The target is a winged helix-turn-helix domain-containing protein from Pseudonocardiaceae, possibly represented here by a single domain.

Target sequence: MDERHGEVNVSQRGTYRVIAAELTRRIKDGTYAAGSLLPSEPTLAKEFGVARNTIRSALGTLEAAGAVEALPGQGRRIAGEPDQGVESTTAYERVAAALRAGIQEGKFDAELPLPSEVRLMDEHGVSRNTVRRAYRLLQEEGTIVIRHGAGAFVAPTADDAAQQQRGGR

The starting binder is a 70-residue, two-helix miniprotein: NEELEAELARFLREEEKELEDIMGDFLADVRRAGGSERAMMRAIKQFRKDMREFADDFRFGLRRRLAAAQ

Predicted starting complex, target first:
């Protein structure tokens, strides 16, 4: 059905970006209060008339931007400081912060490439330039390195930071 | 003052470089479209999203630097 547009996944990815933007707007305008729980994935899927995977992608974008926090067994909590969460930072800083947090928490294998530009665009619902700026920010601060022809990787000093994070004193 | 002017000049040079990158990406997308109307519309939509996010980020970056100069 959607094959005539070249890529069905691209169309669905565009839909989740619209949903992410709407959820962000609701957080900014106070429809969802800071510290409260966001409606569940099934509830949001029903409201927007989309598959749960589409909602999950939109919520992943908000998590990456720091607008919500996943709480195992409870759902997703809106960040406790609404004025400092989403509205006070650039889009590329929010993407960079999400990646930096994942690196600090050890979620990325240092021997494998970090997510591709296209994957990050899809996951965060942001433009190509925003992802490029986020990676440049991380590279300039020394959090990642770019290896020509192989992609982006956690910087070697991340091993030292991870060691410090684990309390290796 | 001189510190603010230097920081704004650096910020504006960085933003100019990003704008050039956005325009370069658009031109590359247009070339890849090869006359396809569908591909051209995708390139235009991508360019508009790049510019919208660039403008939003520029505003926050400028506001932050001006506030830091108080």
């Amino acid at each position: 059905m959607d094959e005539r547009h070249g890529e069905v996944n691209v169309s669905q990815r565009g839909t989740y970006r619209v949903i992410a933007a709407e959820l962000t707007r609701r957080i900014k305008d106070g429809t969802y209060a800071a510290g409260s729980l966001l409606p569940s994935e099934p509830t949001l899927a029903k409201e927007f008339g989309v598959a749960r995977n589409t909602i999950r992608s939109a919520l992943g974008t908000l998590e990456a931007a720091g607008a919500v926090e996943a709480l195992p067994g409870q759902g997703r909590r809106i960040a406790g400081e609404p004025d400092q969460g989403v509205e006070s930072t650039t889009a590329y800083e929010r993407v960079a912060a999400a990646l930096r947090a994942g690196i600090q928490e050890g979620k990325f294998d240092a021997e494998l490439p970090l997510p591709s530009e296209v994957r990050l665009m899809d996951e965060h619902g942001v433009s190509r330039n925003t992802v490029r700026r986020a990676y440049r920010l991380l590279q300039e601060e020394g959090t990642i390195v770019i290896r020509h022809g192989a992609g982006a990787f956690v910087a070697p000093t991340a091993d030292d930071a991870a060691q410090q994070q684990r309390g290796g004193r | 003052n001189e510190e603010l002017e230097a920081e704004l000049a650096r910020f504006l040079r960085e933003e100019e470089k990003e704008l050039e990158d956005i325009m370069g990406d658009f031109l590359a997308d247009v070339r890849r479209a090869g006359g396809s109307e569908r591909a051209m519309m995708r390139a235009i939509k991508q360019f508009r999203k790049d510019m919208r996010e660039f403008a939003d980020d520029f505003r926050f970056g400028l506001r932050r630097r001006l506030a830091a100069a108080q």

The site spans target residues Glu87–Glu93 and Gly125–Arg136. The binder's first helix faces Arg128, Asn129, Arg132, Arg133 and Arg136, while its second runs past Gly125–Thr130 and Thr90–Glu93. All structures and binding outcomes are computed, with no experimental measurement behind them. Each mutant is compared with its parent, the best design at that point. Mutations are always in the binder, and their contact partners belong to the target.

Asp21→Trp, Asp25→Tyr and Asp29→Gln replace first-helix acids that form salt bridges with Arg128, Arg132 and Arg136. This mutant is predicted to bind far worse. It cannot be docked reliably, perhaps because it trades so much complementary charge for bulk.

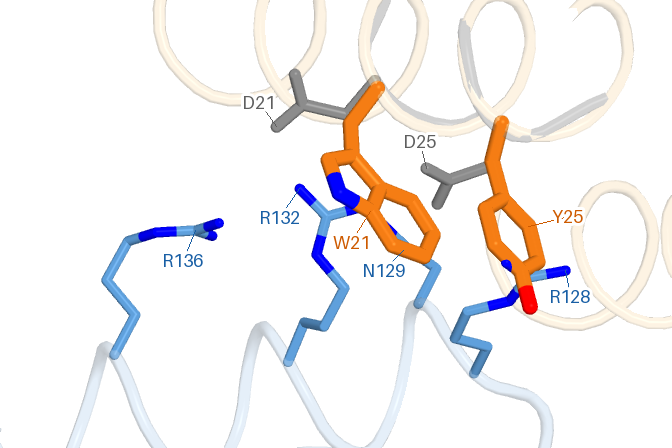
Asp21→Trp and Asp25→Tyr on the parent's pose near Arg128, Arg132 and Arg136, with old side chains gray, new ones orange and target residues blue. Here and below, any dashes link polar atoms that lie close in one sampled model; some don't hold up in repeat predictions, and the text doesn't count them.

Glu18→Lys, Asp25→Glu and Asp29→Ser alter the residues paired with Arg136, Arg132 and Arg128, respectively; Glu18 also contacts Asn129 and Arg133. Predicted binding is severely impaired, with no dependable pose. Lysine may be repelled by the arginines, although its effect is not isolated.

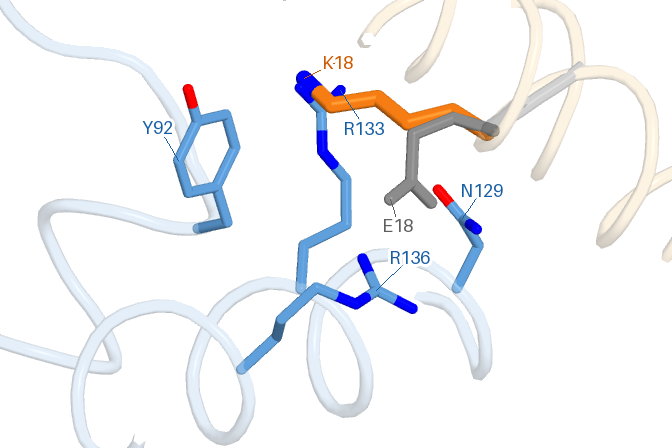
Glu18→Lys on the parent's pose, with Asn129, Arg133 and Arg136.

Arg38→Gln, Glu53→Trp and Arg64→Asn come next. Arg38 has no steady partner, Glu53 lies against Val126 and hydrogen-bonds to Ser127 and Thr130, and Arg64 pairs with Glu93. The predicted outcome is a large loss of affinity. Placement becomes uncertain, plausibly because two polar attachments disappear together.

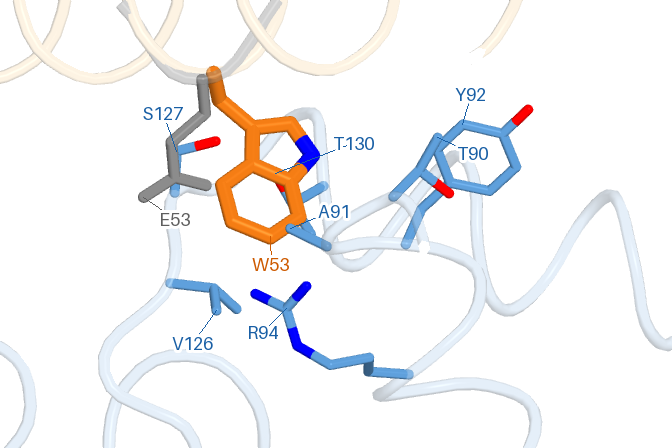
Glu53→Trp on the parent's pose, with Val126, Ser127 and Thr130.

Ala6→Arg and Gly24→Arg change positions without steady target contacts, while Gln46→Asn shortens a residue that grazes Met121, Ser127 and Arg128. This mutant should bind more tightly than the parent, and all three mutations are carried forward. None of the new residues holds a steady contact, so the interface does not explain the gain. Replacing glycine might stabilize the first helix.

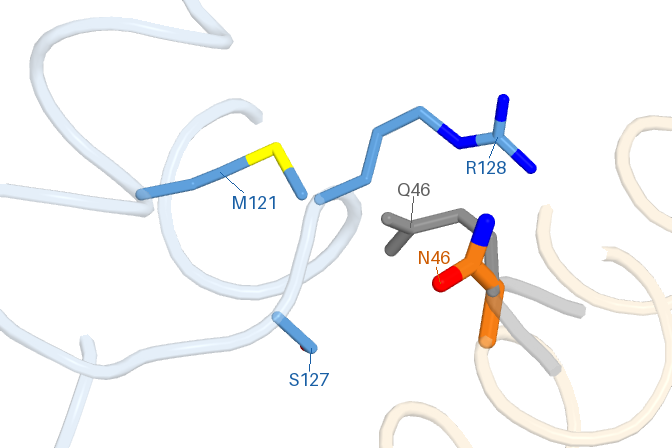
Gln46→Asn, with Met121, Ser127 and Arg128.

Glu15→Gln, Glu53→Asp and Arg63→Ala affect a salt bridge to Arg133, the hydrogen bonds to Ser127 and Thr130, and a glancing contact with Gln84. Together they are a major setback for predicted binding, and no reliable complex emerges. Aspartate keeps the charge at position 53 but may fall short of glutamate's partners.

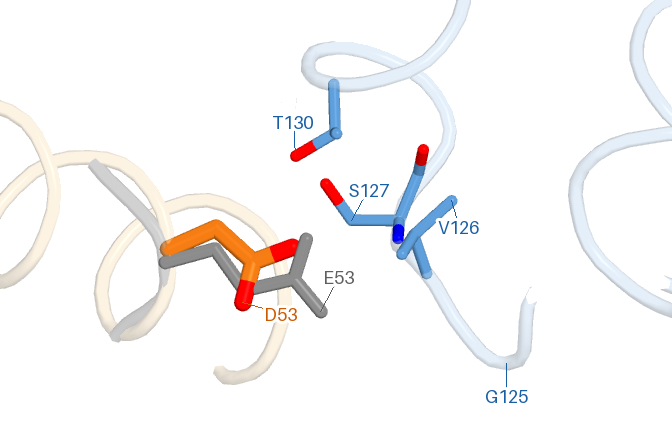
Glu53→Asp on the parent's pose, with Val126, Ser127 and Thr130.

Glu53→Asp is then combined with Asp57→Asn and Arg63→Glu. Besides the contacts of Glu53 and Arg63, this involves Asp57, which rests against Thr90–Tyr92 and hydrogen-bonds to the Ala91 backbone. The modelled interface is far weaker, and its geometry is uncertain. Neutral asparagine may accept the backbone hydrogen bond less strongly than a carboxylate, compounding the shorter reach at position 53.

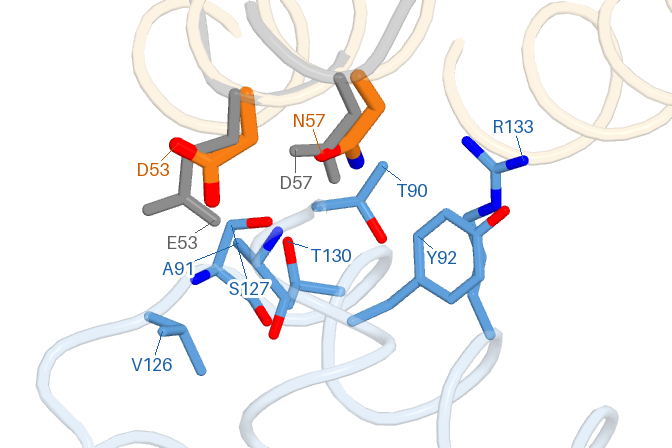
Glu53→Asp and Asp57→Asn on the parent's pose, with Thr90–Tyr92, Ser127 and Thr130.

Glu3→Ala removes an N-terminal acid with no steady target contact. Predicted binding is essentially unchanged, and the parent is kept. Alanine likewise finds no partner, consistent with a position outside the interface. Elsewhere, the binder's Phe60 loses contact with Glu87 at no evident cost.

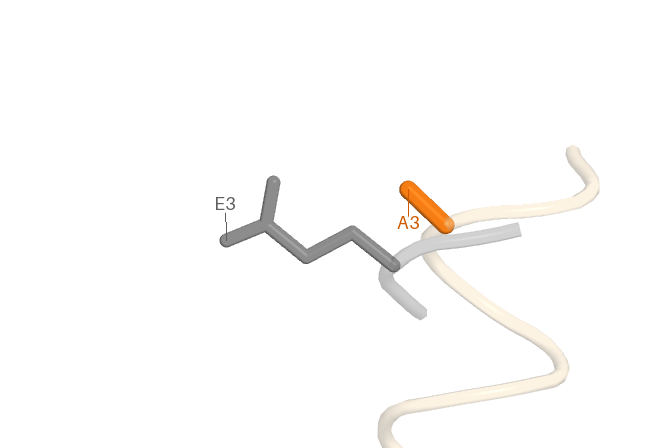
Glu3→Ala, with no target residue close enough to be drawn.

Glu18→Lys, Ile22→Ser and Phe60→His replace an acid paired with Arg133 and Arg136 and hydrophobic residues resting against Asn129 and Glu87, respectively. A large loss of affinity is predicted, without a trustworthy pose. Charge repulsion and reduced packing could both contribute.

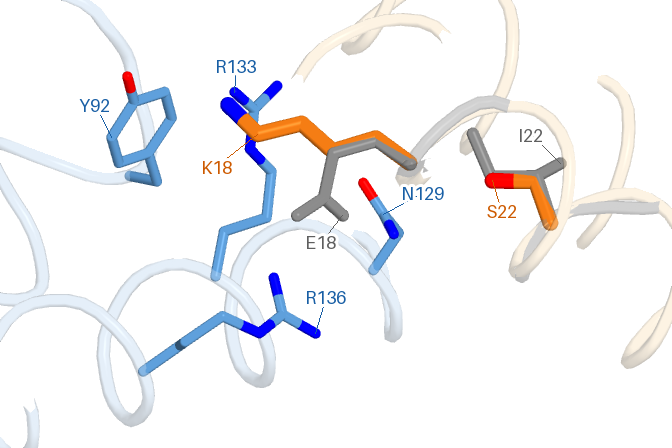
Glu18→Lys and Ile22→Ser on the parent's pose, with Asn129, Arg133 and Arg136.

Glu18→Ala, Ile22→Phe and Glu53→Val change two neighbors of Asn129 and the hydrogen-bond partner of Ser127 and Thr130. The mutant should bind much less tightly than the parent. Its position on the target is unresolved. Valine cannot supply glutamate's side-chain hydrogen bonds, and phenylalanine may crowd Asn129.

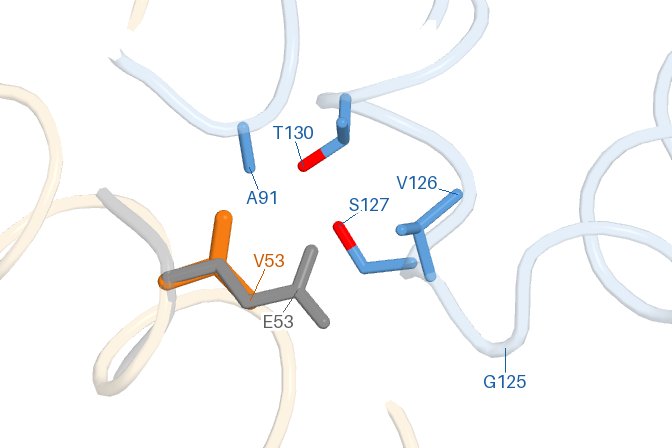
Glu53→Val on the parent's pose, with Val126, Ser127 and Thr130.

Glu18→Leu, Lys49→Ser and Arg63→Tyr replace the partner of Arg133 and Arg136, a lysine that lies along Val126 and Ser127 and hydrogen-bonds to the Gly125 backbone, and an arginine brushing Gln84. The combination sets predicted binding back sharply, leaving no credible pose. Serine is probably too short to stand in for lysine, though the three effects cannot be separated.

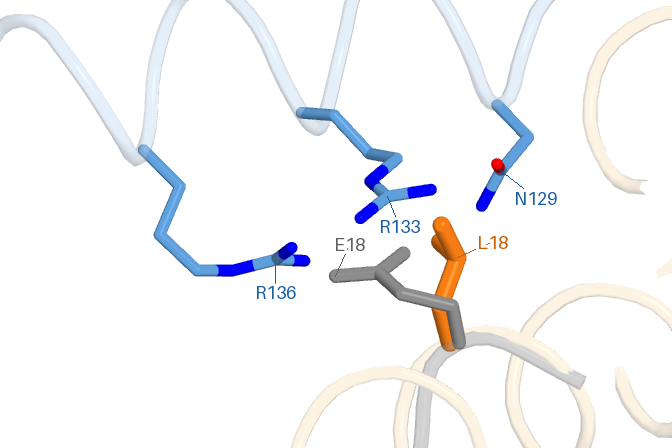
Glu18→Leu on the parent's pose, with Asn129, Arg133 and Arg136.

Arg64→Asp reverses the charge of the second-helix residue that pairs with Glu93. The mutant is predicted to bind far worse. Asp64 has no steady partner, and the binder shifts on the target. This single mutation suggests that a positive charge facing Glu93 helps set the pose, whereas an acid there is repelled.

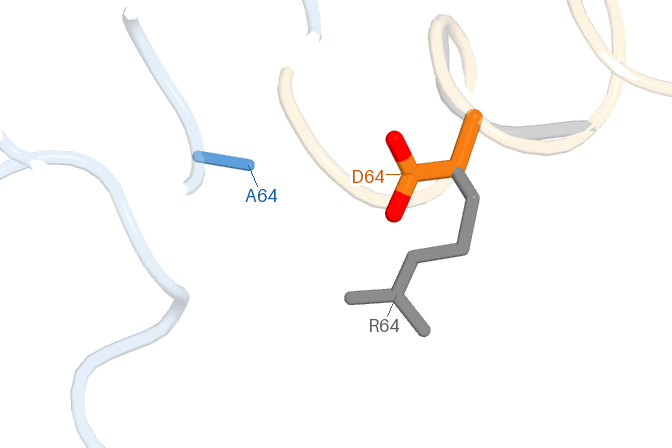
Arg64→Asp, with the parent laid onto the new pose and the target's Ala64 drawn.

Glu18→Phe, Asp50→Leu and Asp57→Pro remove three acids: Glu18 pairs with Arg133 and Arg136, Asp50 hydrogen-bonds to Ser127 and the Arg128 and Asn129 backbone, and Asp57 to the Ala91 backbone. Computed binding is heavily impaired, and docking is inconclusive. The new side chains cannot accept these bonds, and proline may also kink the second helix.

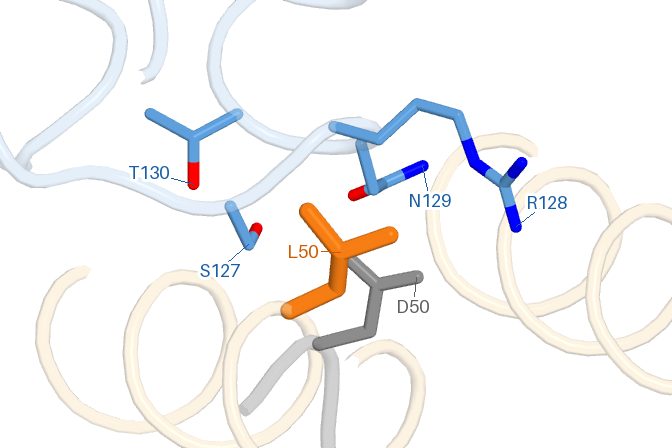
Asp50→Leu on the parent's pose, with Ser127–Thr130.

Lys49→Met, Asp50→Tyr and Asp57→Ile replace residues that hydrogen-bond to the target backbone at Gly125, Arg128–Asn129 and Ala91. The prediction is a steep loss of affinity. No convincing complex forms, probably because exposed backbone groups need polar partners that these more hydrophobic residues supply poorly.

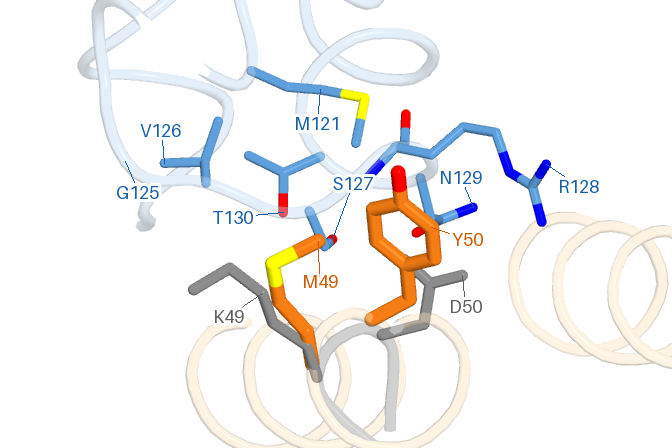
Asp50→Tyr and Lys49→Met on the parent's pose, with Gly125–Thr130.

Glu18→Ala alone removes the hydrogen bond to Asn129 and the salt bridges to Arg133 and Arg136. This mutant should bind about as well as the parent, which is retained. Alanine still touches Arg133, and the binder's Glu15 and Asp21 may provide enough countercharge. The earlier loss with Glu18→Ala therefore probably involves the accompanying Ile22→Phe or Glu53→Val.

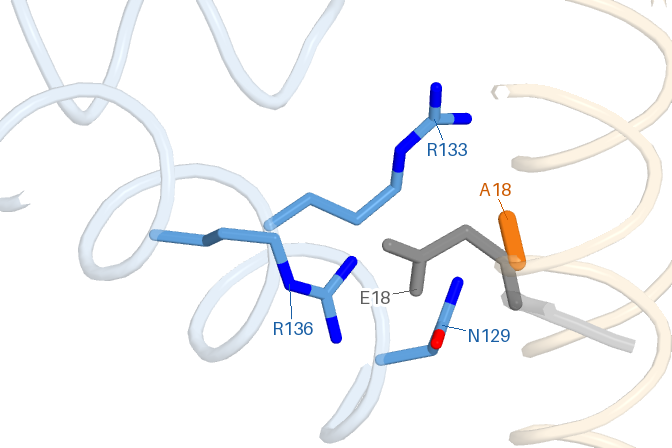
Glu18→Ala, with Asn129, Arg133 and Arg136.

Glu15→Met, Lys49→Leu and Asp56→Pro change the partners of Arg133 and the Gly125 backbone, along with a residue lacking steady contacts. They are a serious setback for expected binding, and the pose is indeterminate. Lost polar contacts and a mid-helix proline are both plausible causes.

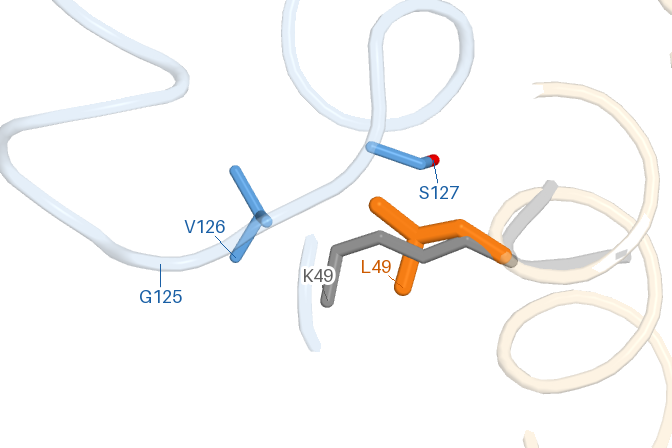
Lys49→Leu on the parent's pose, with Gly125, Val126 and Ser127.

Glu14→Arg and Ala67→Arg change positions without steady partners, while Asp25→Ser removes salt bridges to Arg128 and Arg132. The mutant is predicted to bind better and becomes the parent. Ser25 hydrogen-bonds to Arg132, Arg67 reaches the Gly30 backbone, and Arg14 skims Arg133. The Glu18–Asn129 hydrogen bond and the Phe60–Glu87 contact are lost. The new hydrogen bonds may compensate, but no single mutation can be credited.

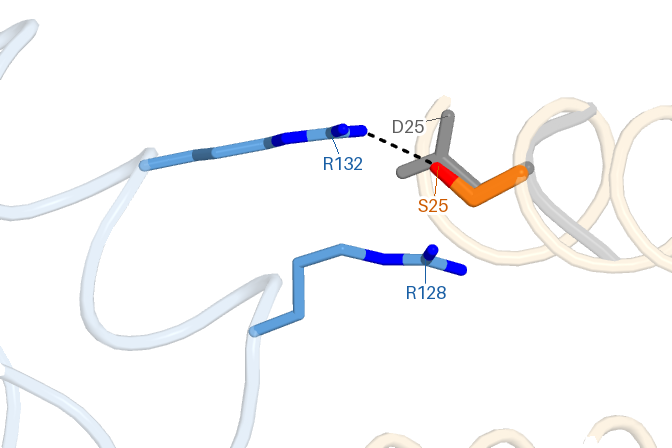
Asp25→Ser, with the parent laid onto the new pose beside Arg128 and Arg132.

Phe60→Val shrinks a second-helix residue that now lies against Lys28–Gly30 and Ser88–Thr90. Predicted binding is improved, and the mutation is kept. Val60 nestles against Glu87, Thr89 and Thr90, and the binder's Arg64 gains a hydrogen bond to the Ser88 backbone. The smaller side chain may let the helix settle more snugly against this stretch.

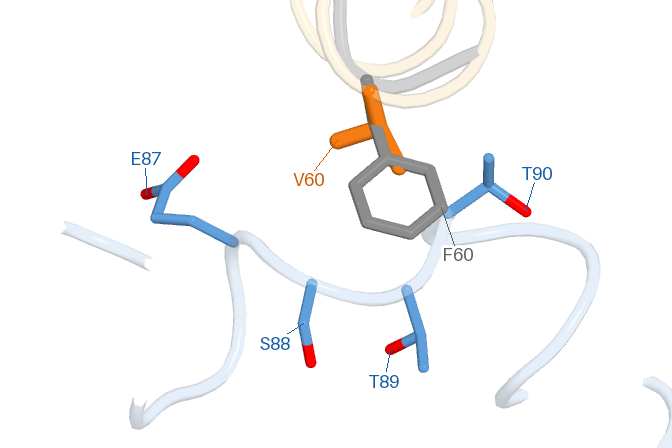
Phe60→Val, with the parent laid onto the new pose beside Glu87–Thr90.

The best design carries Ala6→Arg, Glu14→Arg, Gly24→Arg, Asp25→Ser, Gln46→Asn, Phe60→Val and Ala67→Arg. It is predicted to bind far better than the starting binder, with a confidently modelled interface.

Final sequence: NEELERELARFLRREEKELEDIMRSFLADVRRAGGSERAMMRAIKNFRKDMREFADDFRVGLRRRLRAAQ

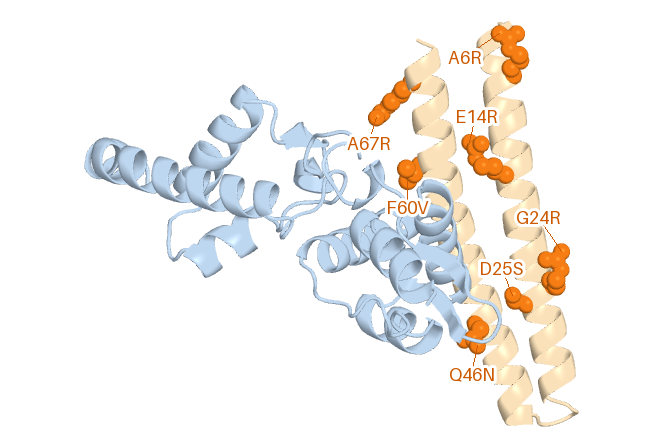
The final complex, with the target pale blue, the binder pale orange and side chains that differ from the start as orange spheres.

The predictions favor a largely polar second helix that meets the target's exposed backbone: Lys49 at Gly125, Asp50 at Ser127 and Asn129, Glu53 at Ser127 and Thr130, and Asp57 at Ala91. These residues change only in combinations, so their individual importance is inferred. Single mutations give firmer support for compact valine over phenylalanine at position 60, and for arginine over aspartate at position 64, opposite Glu93.

On the first helix, the favored design sets Glu15, Glu18, Asp21 and Asp29 against the target's arginines and Ile22 against Asn129. Not every salt bridge is needed, since position 18 tolerates alanine and position 25 accommodates serine. The models argue against stripping several acids at once, replacing the second helix's hydrogen-bonding residues with hydrophobic ones, placing an acid opposite Glu93 and, more tentatively, introducing mid-helix prolines.